Researcher: The target is Fdx4 from Desulfobacterales: MSYTIKDECIGCEVCKRLCPVDAIYGEKETVQKIDDALCIDCGACGKICPKGAIYDNFGVQCEIVKRSKWDRPRFNLSQCTACLSCVEICPVQCILIPDIETVEKDRLYPYLDDNKICIGCGFCELKCPVEAITMIS

The starting nanobody, numbered sequentially, is: QVQLVESGGGLVQAGGSLRLSCAASGYSIRYMNMGWYRQAPGKERELVAGIRARGSETYYADSVKGRFTISRDNAKNTVYLQMNSLKPEDTAVYYCAAVPIFNPSRMYWGQGTQVTVSS

Predicted complex (target, then binder):
Amino acid sequence: MSYTIKDECIGCEVCKRLCPVDAIYGEKETVQKIDDALCIDCGACGKICPKGAIYDNFGVQCEIVKRSKWDRPRFNLSQCTACLSCVEICPVQCILIPDIETVEKDRLYPYLDDNKICIGCGFCELKCPVEAITMIS
Amino acid sequence: QVQLVESGGGLVQAGGSLRLSCAASGYSIRYMNMGWYRQAPGKERELVAGIRARGSETYYADSVKGRFTISRDNAKNTVYLQMNSLKPEDTAVYYCAAVPIFNPSRMYWGQGTQVTVSS
Repeated sequence: MSYTIKDECIGCEVCKRLCPVDAIYGEKETVQKIDDALCIDCGACGKICPKGAIYDNFGVQCEIVKRSKWDRPRFNLSQCTACLSCVEICPVQCILIPDIETVEKDRLYPYLDDNKICIGCGFCELKCPVEAITMIS
Repeated sequence: QVQLVESGGGLVQAGGSLRLSCAASGYSIRYMNMGWYRQAPGKERELVAGIRARGSETYYADSVKGRFTISRDNAKNTVYLQMNSLKPEDTAVYYCAAVPIFNPSRMYWGQGTQVTVSS
């Protein structure tokens, strides 16, 4: 069971524009729908919906969260092995590696790109094999 | 494929405690959202508690908040439901449920374990 959109939806399409996998469809000003074959369970749509119309995969109504309060990754570089699993998993590709020509040491550690919009999904934290990533608000 | 086996149900007096276990096989619970549902006779199955794959985000039904605690042990591939201050209205069959992330259309269920709370 994926995230679902119910009748509180007013068709504003904010969630559709945010979805990193384009799983949300419907005409403007109608109740939108989520394609459960495409959904990745990131939860971003639930945090942005101004009407609380989105219910998670346990059927729990999602609450809007102010964008400034969304979780973002913090990297503990003393534990990081530079395996880059977090870069690969990020659905919005907001985690980058430094350009090798700009780093004087042979350390290519991941960092959060300030030019990209993290959606607070926590997949990078989940995939980190050494627990070097913590999601903080 | 994914199999979920509940244990720890039984008969307990009101005010007592039980700990349910859900042992998973076939997939790591690290990558699954896990939950406990219950179904009393003549009622629909309802979510009691959930825990997301990230491990820190939990959900509780209002009727059990403060009395029940969900937790996970990824090393044992097992999810727990600690049930304290049990009431007769907690009497139900309790089901473990799992939803893999990256494929949430697939939901797996255990066989259920009976919890009976006597007055």

Modeller: All structures and outcomes here are computed predictions, with no experimental confirmation.

Researcher: With that nanobody as the parent, what does Arg30Tyr/Ser105Pro do to binding?

Modeller: Predicted binding suffers. The parent's Arg30 in CDR1 hydrogen-bonds to the target backbone at Leu126 and Cys128, while Ser105 in CDR3 grazes target Met1 and Asp36. The candidate has no reliable pose, and either change could be responsible.

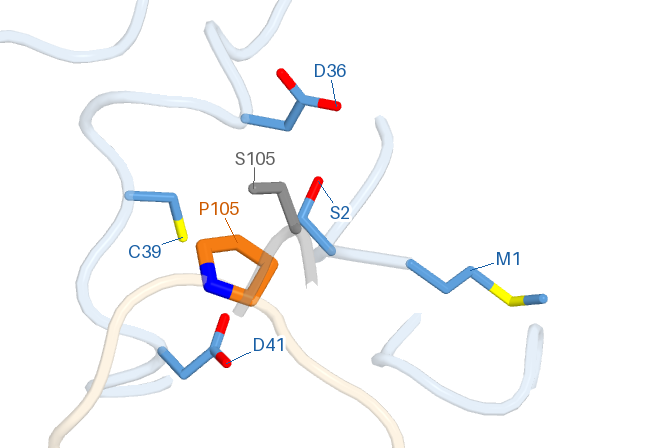
Ser105Pro near target Met1, Ser2 and Asp36, with the old side chain gray, the new one orange and target residues blue. In every panel, a dashed line is a polar contact in that particular model; the text follows the consensus of the predictions, so the two can differ.

Researcher: Does Ser105Thr alone strengthen the hold?

Modeller: No, modelled binding weakens and the pose becomes uncertain. Threonine keeps the hydroxyl but adds a methyl, so space beside target Met1 and Asp36 may be tight.

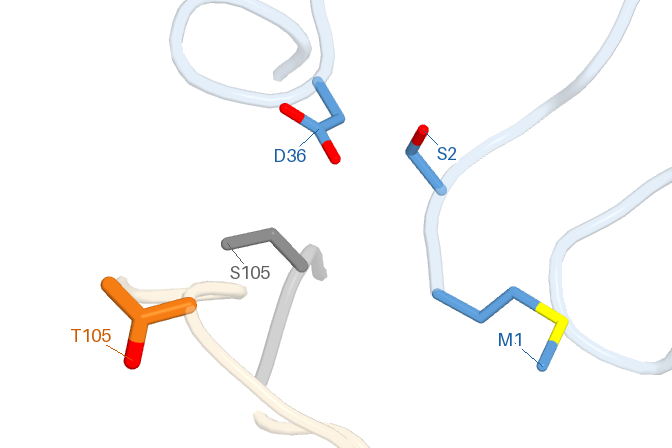
Ser105Thr laid onto the parent's pose, near target Met1, Ser2 and Asp36.

Researcher: Does Ser105Phe bind more tightly than the parent?

Modeller: No, far less tightly in the prediction, with no dependable pose. A large ring fits the same crowding explanation.

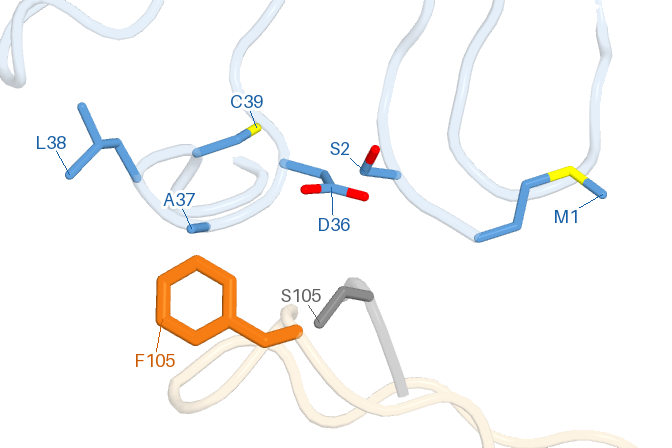
Ser105Phe near target Met1, Ser2 and Asp36 through Cys39.

Researcher: Does Gly35Val/Tyr59Arg undermine the parent?

Modeller: Yes, computed binding falls, and the placement is unclear. Gly35 in CDR1 skims target Phe58, and Tyr59 in CDR2 rests against target Val60. Added bulk or charge might disturb this hydrophobic patch.

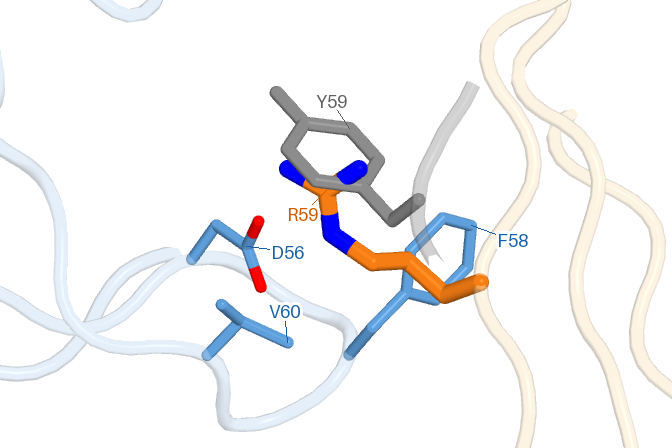
Tyr59Arg near target Asp56, Phe58 and Val60.

Researcher: Is Tyr59Phe/Phe102His harmful or helpful?

Modeller: Very harmful, as modelled, leaving no trustworthy pose. Position 59 loses only a hydroxyl, while Phe102 in CDR3, which nestles against target Ile89, Phe123 and Lys127, turns smaller and more polar. I suspect the latter, though the pair cannot show it.

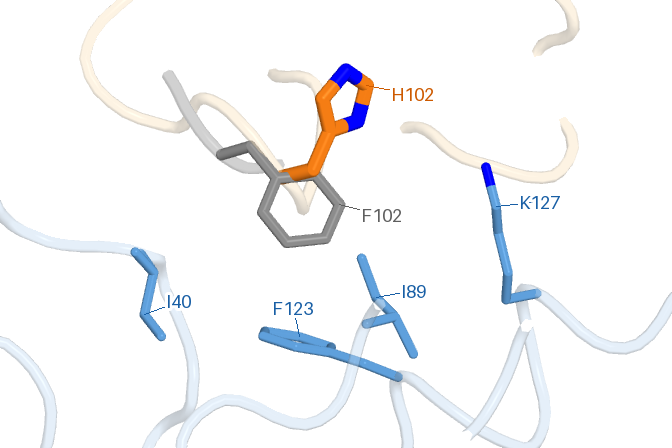
Phe102His near target Ile40, Ile89, Phe123 and Lys127.

Researcher: How would you characterise Phe102Asn?

Modeller: Strongly unfavourable for predicted binding, and the pose is unresolved. This isolates position 102, suggesting that a small amide cannot replace the ring against those largely nonpolar target surfaces.

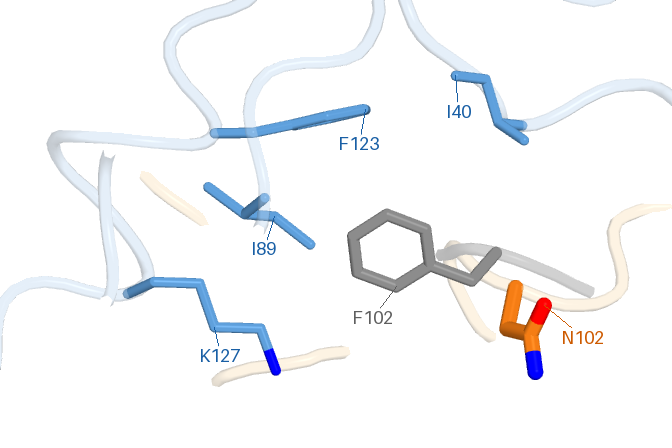
Phe102Asn laid onto the parent's pose, near target Ile89, Phe123 and Lys127.

Researcher: Does Arg54Ser strengthen binding?

Modeller: No, it is predicted to be much weaker, without a settled pose. Arg54 in CDR2 only brushes target Gly120, Cys121 and Gly122, so its contacts don't explain the drop.

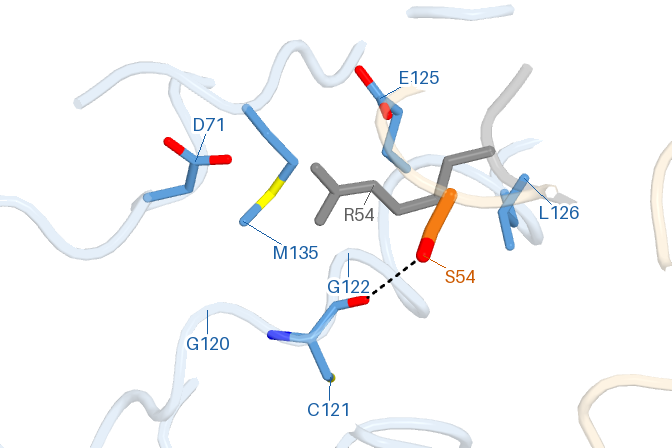
Arg54Ser near target Asp71, Gly120 through Gly122, and Glu125.

Researcher: Does Tyr31Trp bind more tightly?

Modeller: No, about as tightly by prediction. Either CDR1 ring lies against target Leu126 and Lys127, while binder Phe102 loses its contact with Lys127. The parent stays unchanged.

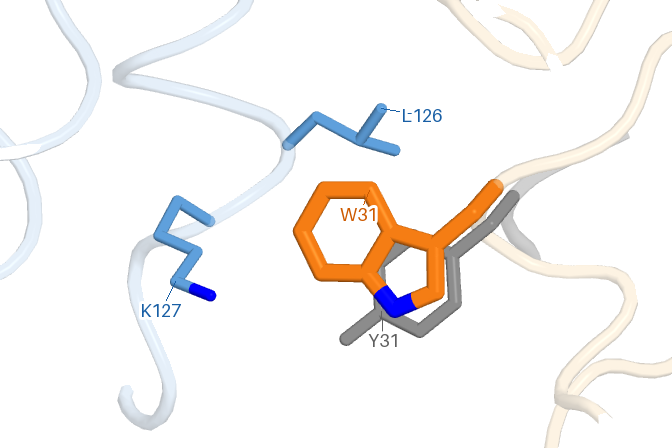
Tyr31Trp beside target Leu126 and Lys127.

Researcher: Does Arg52Tyr undermine what the parent does well?

Modeller: No, it builds on it, with a large predicted gain. Arg52 in CDR2 forms a salt bridge with target Asp56 and a hydrogen bond to target Tyr3. Tyrosine gives those up, but hydrogen-bonds to Asp56 and lies against both Asp56 and target Phe58, probably suiting a spot that is both polar and aromatic.

Elsewhere, binder Pro104 meets target Ala37 and binder Ser105 gains hydrogen bonds to the backbone of target Met1 and Ser2, while binder Asn33 loses its bond to target Asp41. This candidate becomes the parent.

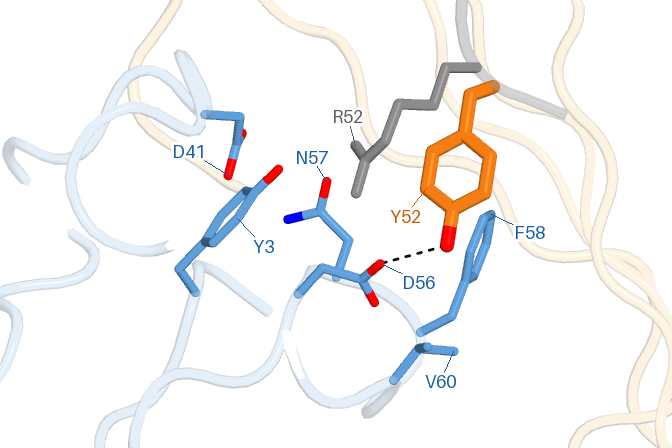
Arg52Tyr near target Tyr3, Asp56 and Phe58.

Researcher: Is Arg30Trp/Gly50Tyr harmful or helpful?

Modeller: Very harmful in the prediction, with no credible pose. Arg30's backbone-binding group disappears, and a ring replaces Gly50 in CDR2, which just reaches target Phe58. Lost bonds or crowding could account for it.

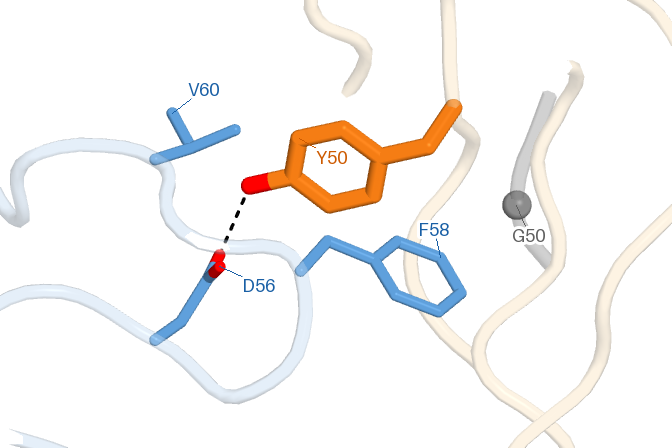
Gly50Tyr near target Asp56, Phe58 and Val60.

Researcher: What is the effect of Arg30Lys?

Modeller: Predicted binding is essentially unaltered. Lysine keeps the hydrogen bond to the target backbone at Leu126 and drops the one at Cys128, which therefore seems dispensable. The parent keeps arginine.

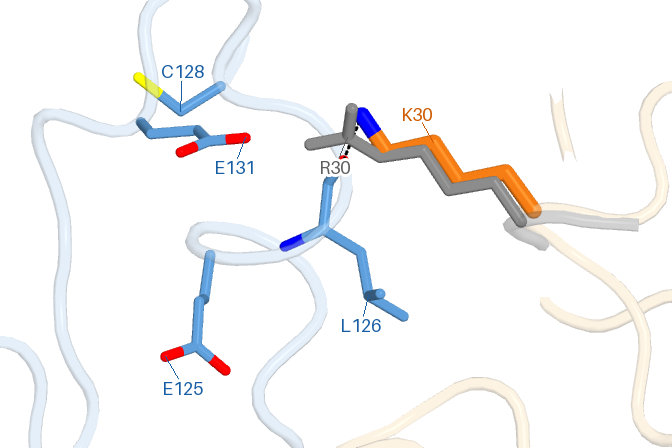
Arg30Lys near target Leu126 and Cys128.

Researcher: Does Arg30Lys/Glu57Arg strengthen the hold?

Modeller: No, computed binding stays roughly level. Lys30 now leans on target Leu126 without either backbone bond, and position 57 in CDR2 has no lasting target contact with either charge. Binder Pro104 and Ser105 each lose a contact too. Neither change is kept.

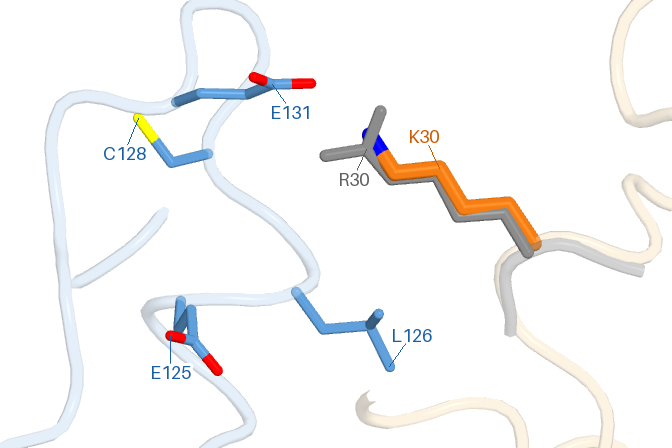
Arg30Lys near target Glu125, Leu126 and Cys128.

Researcher: Does Met34Ile/Arg106Tyr bind more tightly?

Modeller: No, it is expected to match the parent, which stays. Before and after, position 34 in CDR1 only skims target Phe58, and position 106 in CDR3 only skims target Met1.

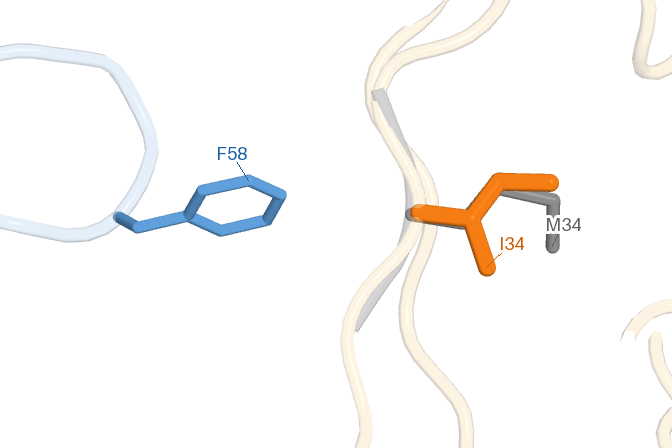
Met34Ile near target Phe58.

Researcher: Does Ile101Val undermine the parent?

Modeller: No, it keeps pace in the prediction, and is not adopted. Ile101 in CDR3 lightly touches target Ile40, Asp41, Phe123 and Leu126, whereas valine settles against the last two. Framework Tyr37 gains a hydrogen bond to target Phe58's backbone, but binder Pro104 and Ser105 lose their added contacts, perhaps cancelling any benefit.

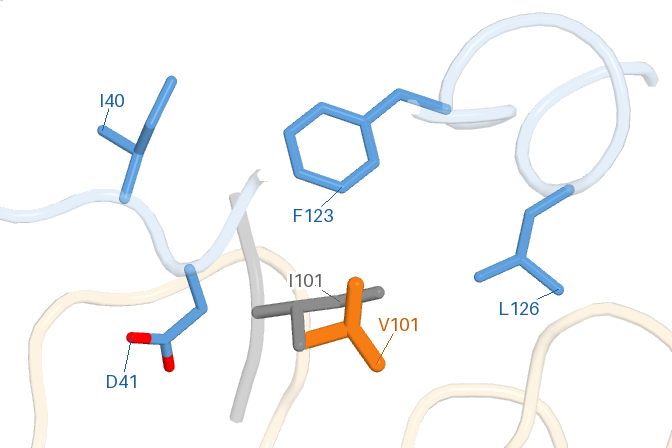
Ile101Val near target Ile40, Asp41, Phe123 and Leu126.

Researcher: Is Arg54Gly/Ser105Gly harmful or helpful?

Modeller: Neither, as modelled, so the parent stands. In this parent, Arg54 forms a salt bridge with target Asp71 and rests on target Gly122, while Gly54 merely grazes target Leu126. Ser105 hydrogen-bonds to target Met1, Ser2, Asp36, Cys39 and Asp41, and Gly105 retains only the backbone bond to Asp36.

New contacts, including binder Tyr37 with target Met1 and binder Tyr59 with target Phe58, may compensate. Glycine fits the idea that 105 needs to be small, and Arg54 appears dispensable here despite the earlier serine result.

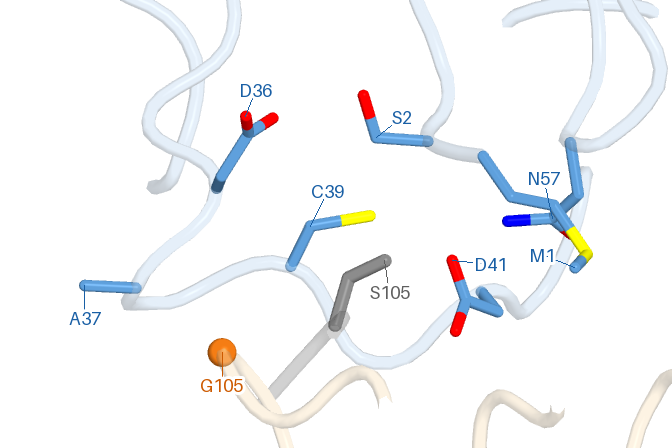
Ser105Gly near target Met1, Ser2, Asp36, Cys39 and Asp41.

Researcher: How would you characterise Tyr52Asn/Arg54Phe?

Modeller: Predicted binding suffers badly, and no pose is convincing. Asparagine removes the ring against target Asp56 and Phe58, while phenylalanine cannot form the salt bridge to target Asp71. Losing Tyr52 is a plausible cause, but it isn't isolated.

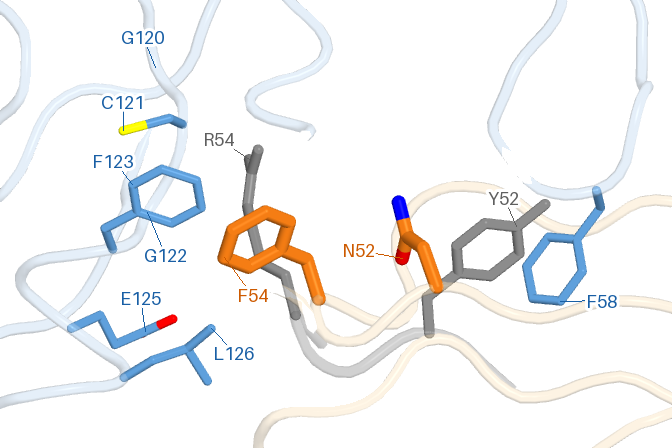
Tyr52Asn/Arg54Phe near target Phe58, Gly122, Glu125 and Leu126.

Researcher: Does Val99Arg/Ile101Ala strengthen the hold?

Modeller: Yes, predicted binding improves. Val99 in CDR3 sits against target Asn57. Arginine instead forms a salt bridge with target Asp41, hydrogen-bonds to the target backbone at Asp36 and Cys39, and lies along Met1 and Ser2. Ala101 just grazes target Ile40.

Binder Asn33 trades target Asn57 and Phe58 for Asp41, Tyr37 bonds to target Met1's backbone, Arg54 pairs with target Glu125, and Pro104 leaves target Ala37. Arginine seems well matched to an acidic site lined with carbonyls, and alanine may make room, but neither can be credited alone. Both are kept.

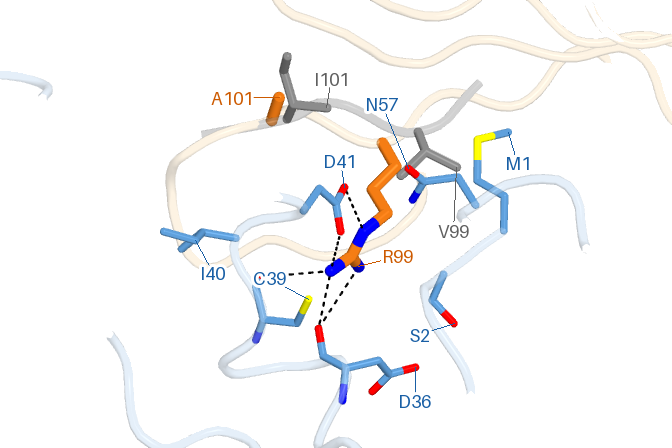
Val99Arg/Ile101Ala near target Met1, Asp36, Cys39, Ile40 and Asp41.

Researcher: Which design is best overall?

Modeller: Arg52Tyr/Val99Arg/Ile101Ala, which has a confidently modelled interface and far better predicted binding than the start: QVQLVESGGGLVQAGGSLRLSCAASGYSIRYMNMGWYRQAPGKERELVAGIYARGSETYYADSVKGRFTISRDNAKNTVYLQMNSLKPEDTAVYYCAARPAFNPSRMYWGQGTQVTVSS

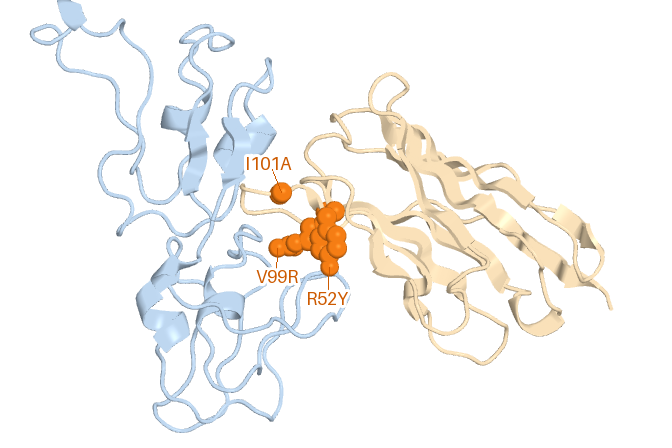
The final complex, with the target pale blue, the binder pale orange and the changed side chains as orange spheres.

Researcher: What does this target want from a binder?

Modeller: The predictions favour tyrosine at binder position 52 against target Asp56 and Phe58, with binder Leu47 and Tyr59 also covering Phe58. They favour phenylalanine at 102 against target Ile89, Phe123, Leu126 and Lys127, and arginine at 99, paired with alanine at 101, reaching target Asp41. Near target Leu126, arginine or lysine suits position 30, and tyrosine or tryptophan suits 31.

They disfavour small polar replacements at 102, anything larger than serine at 105, and serine at 54, at least in the starting design. Bulk at 35 or 50 and rings at 30 are suspect, though those appear only in paired changes.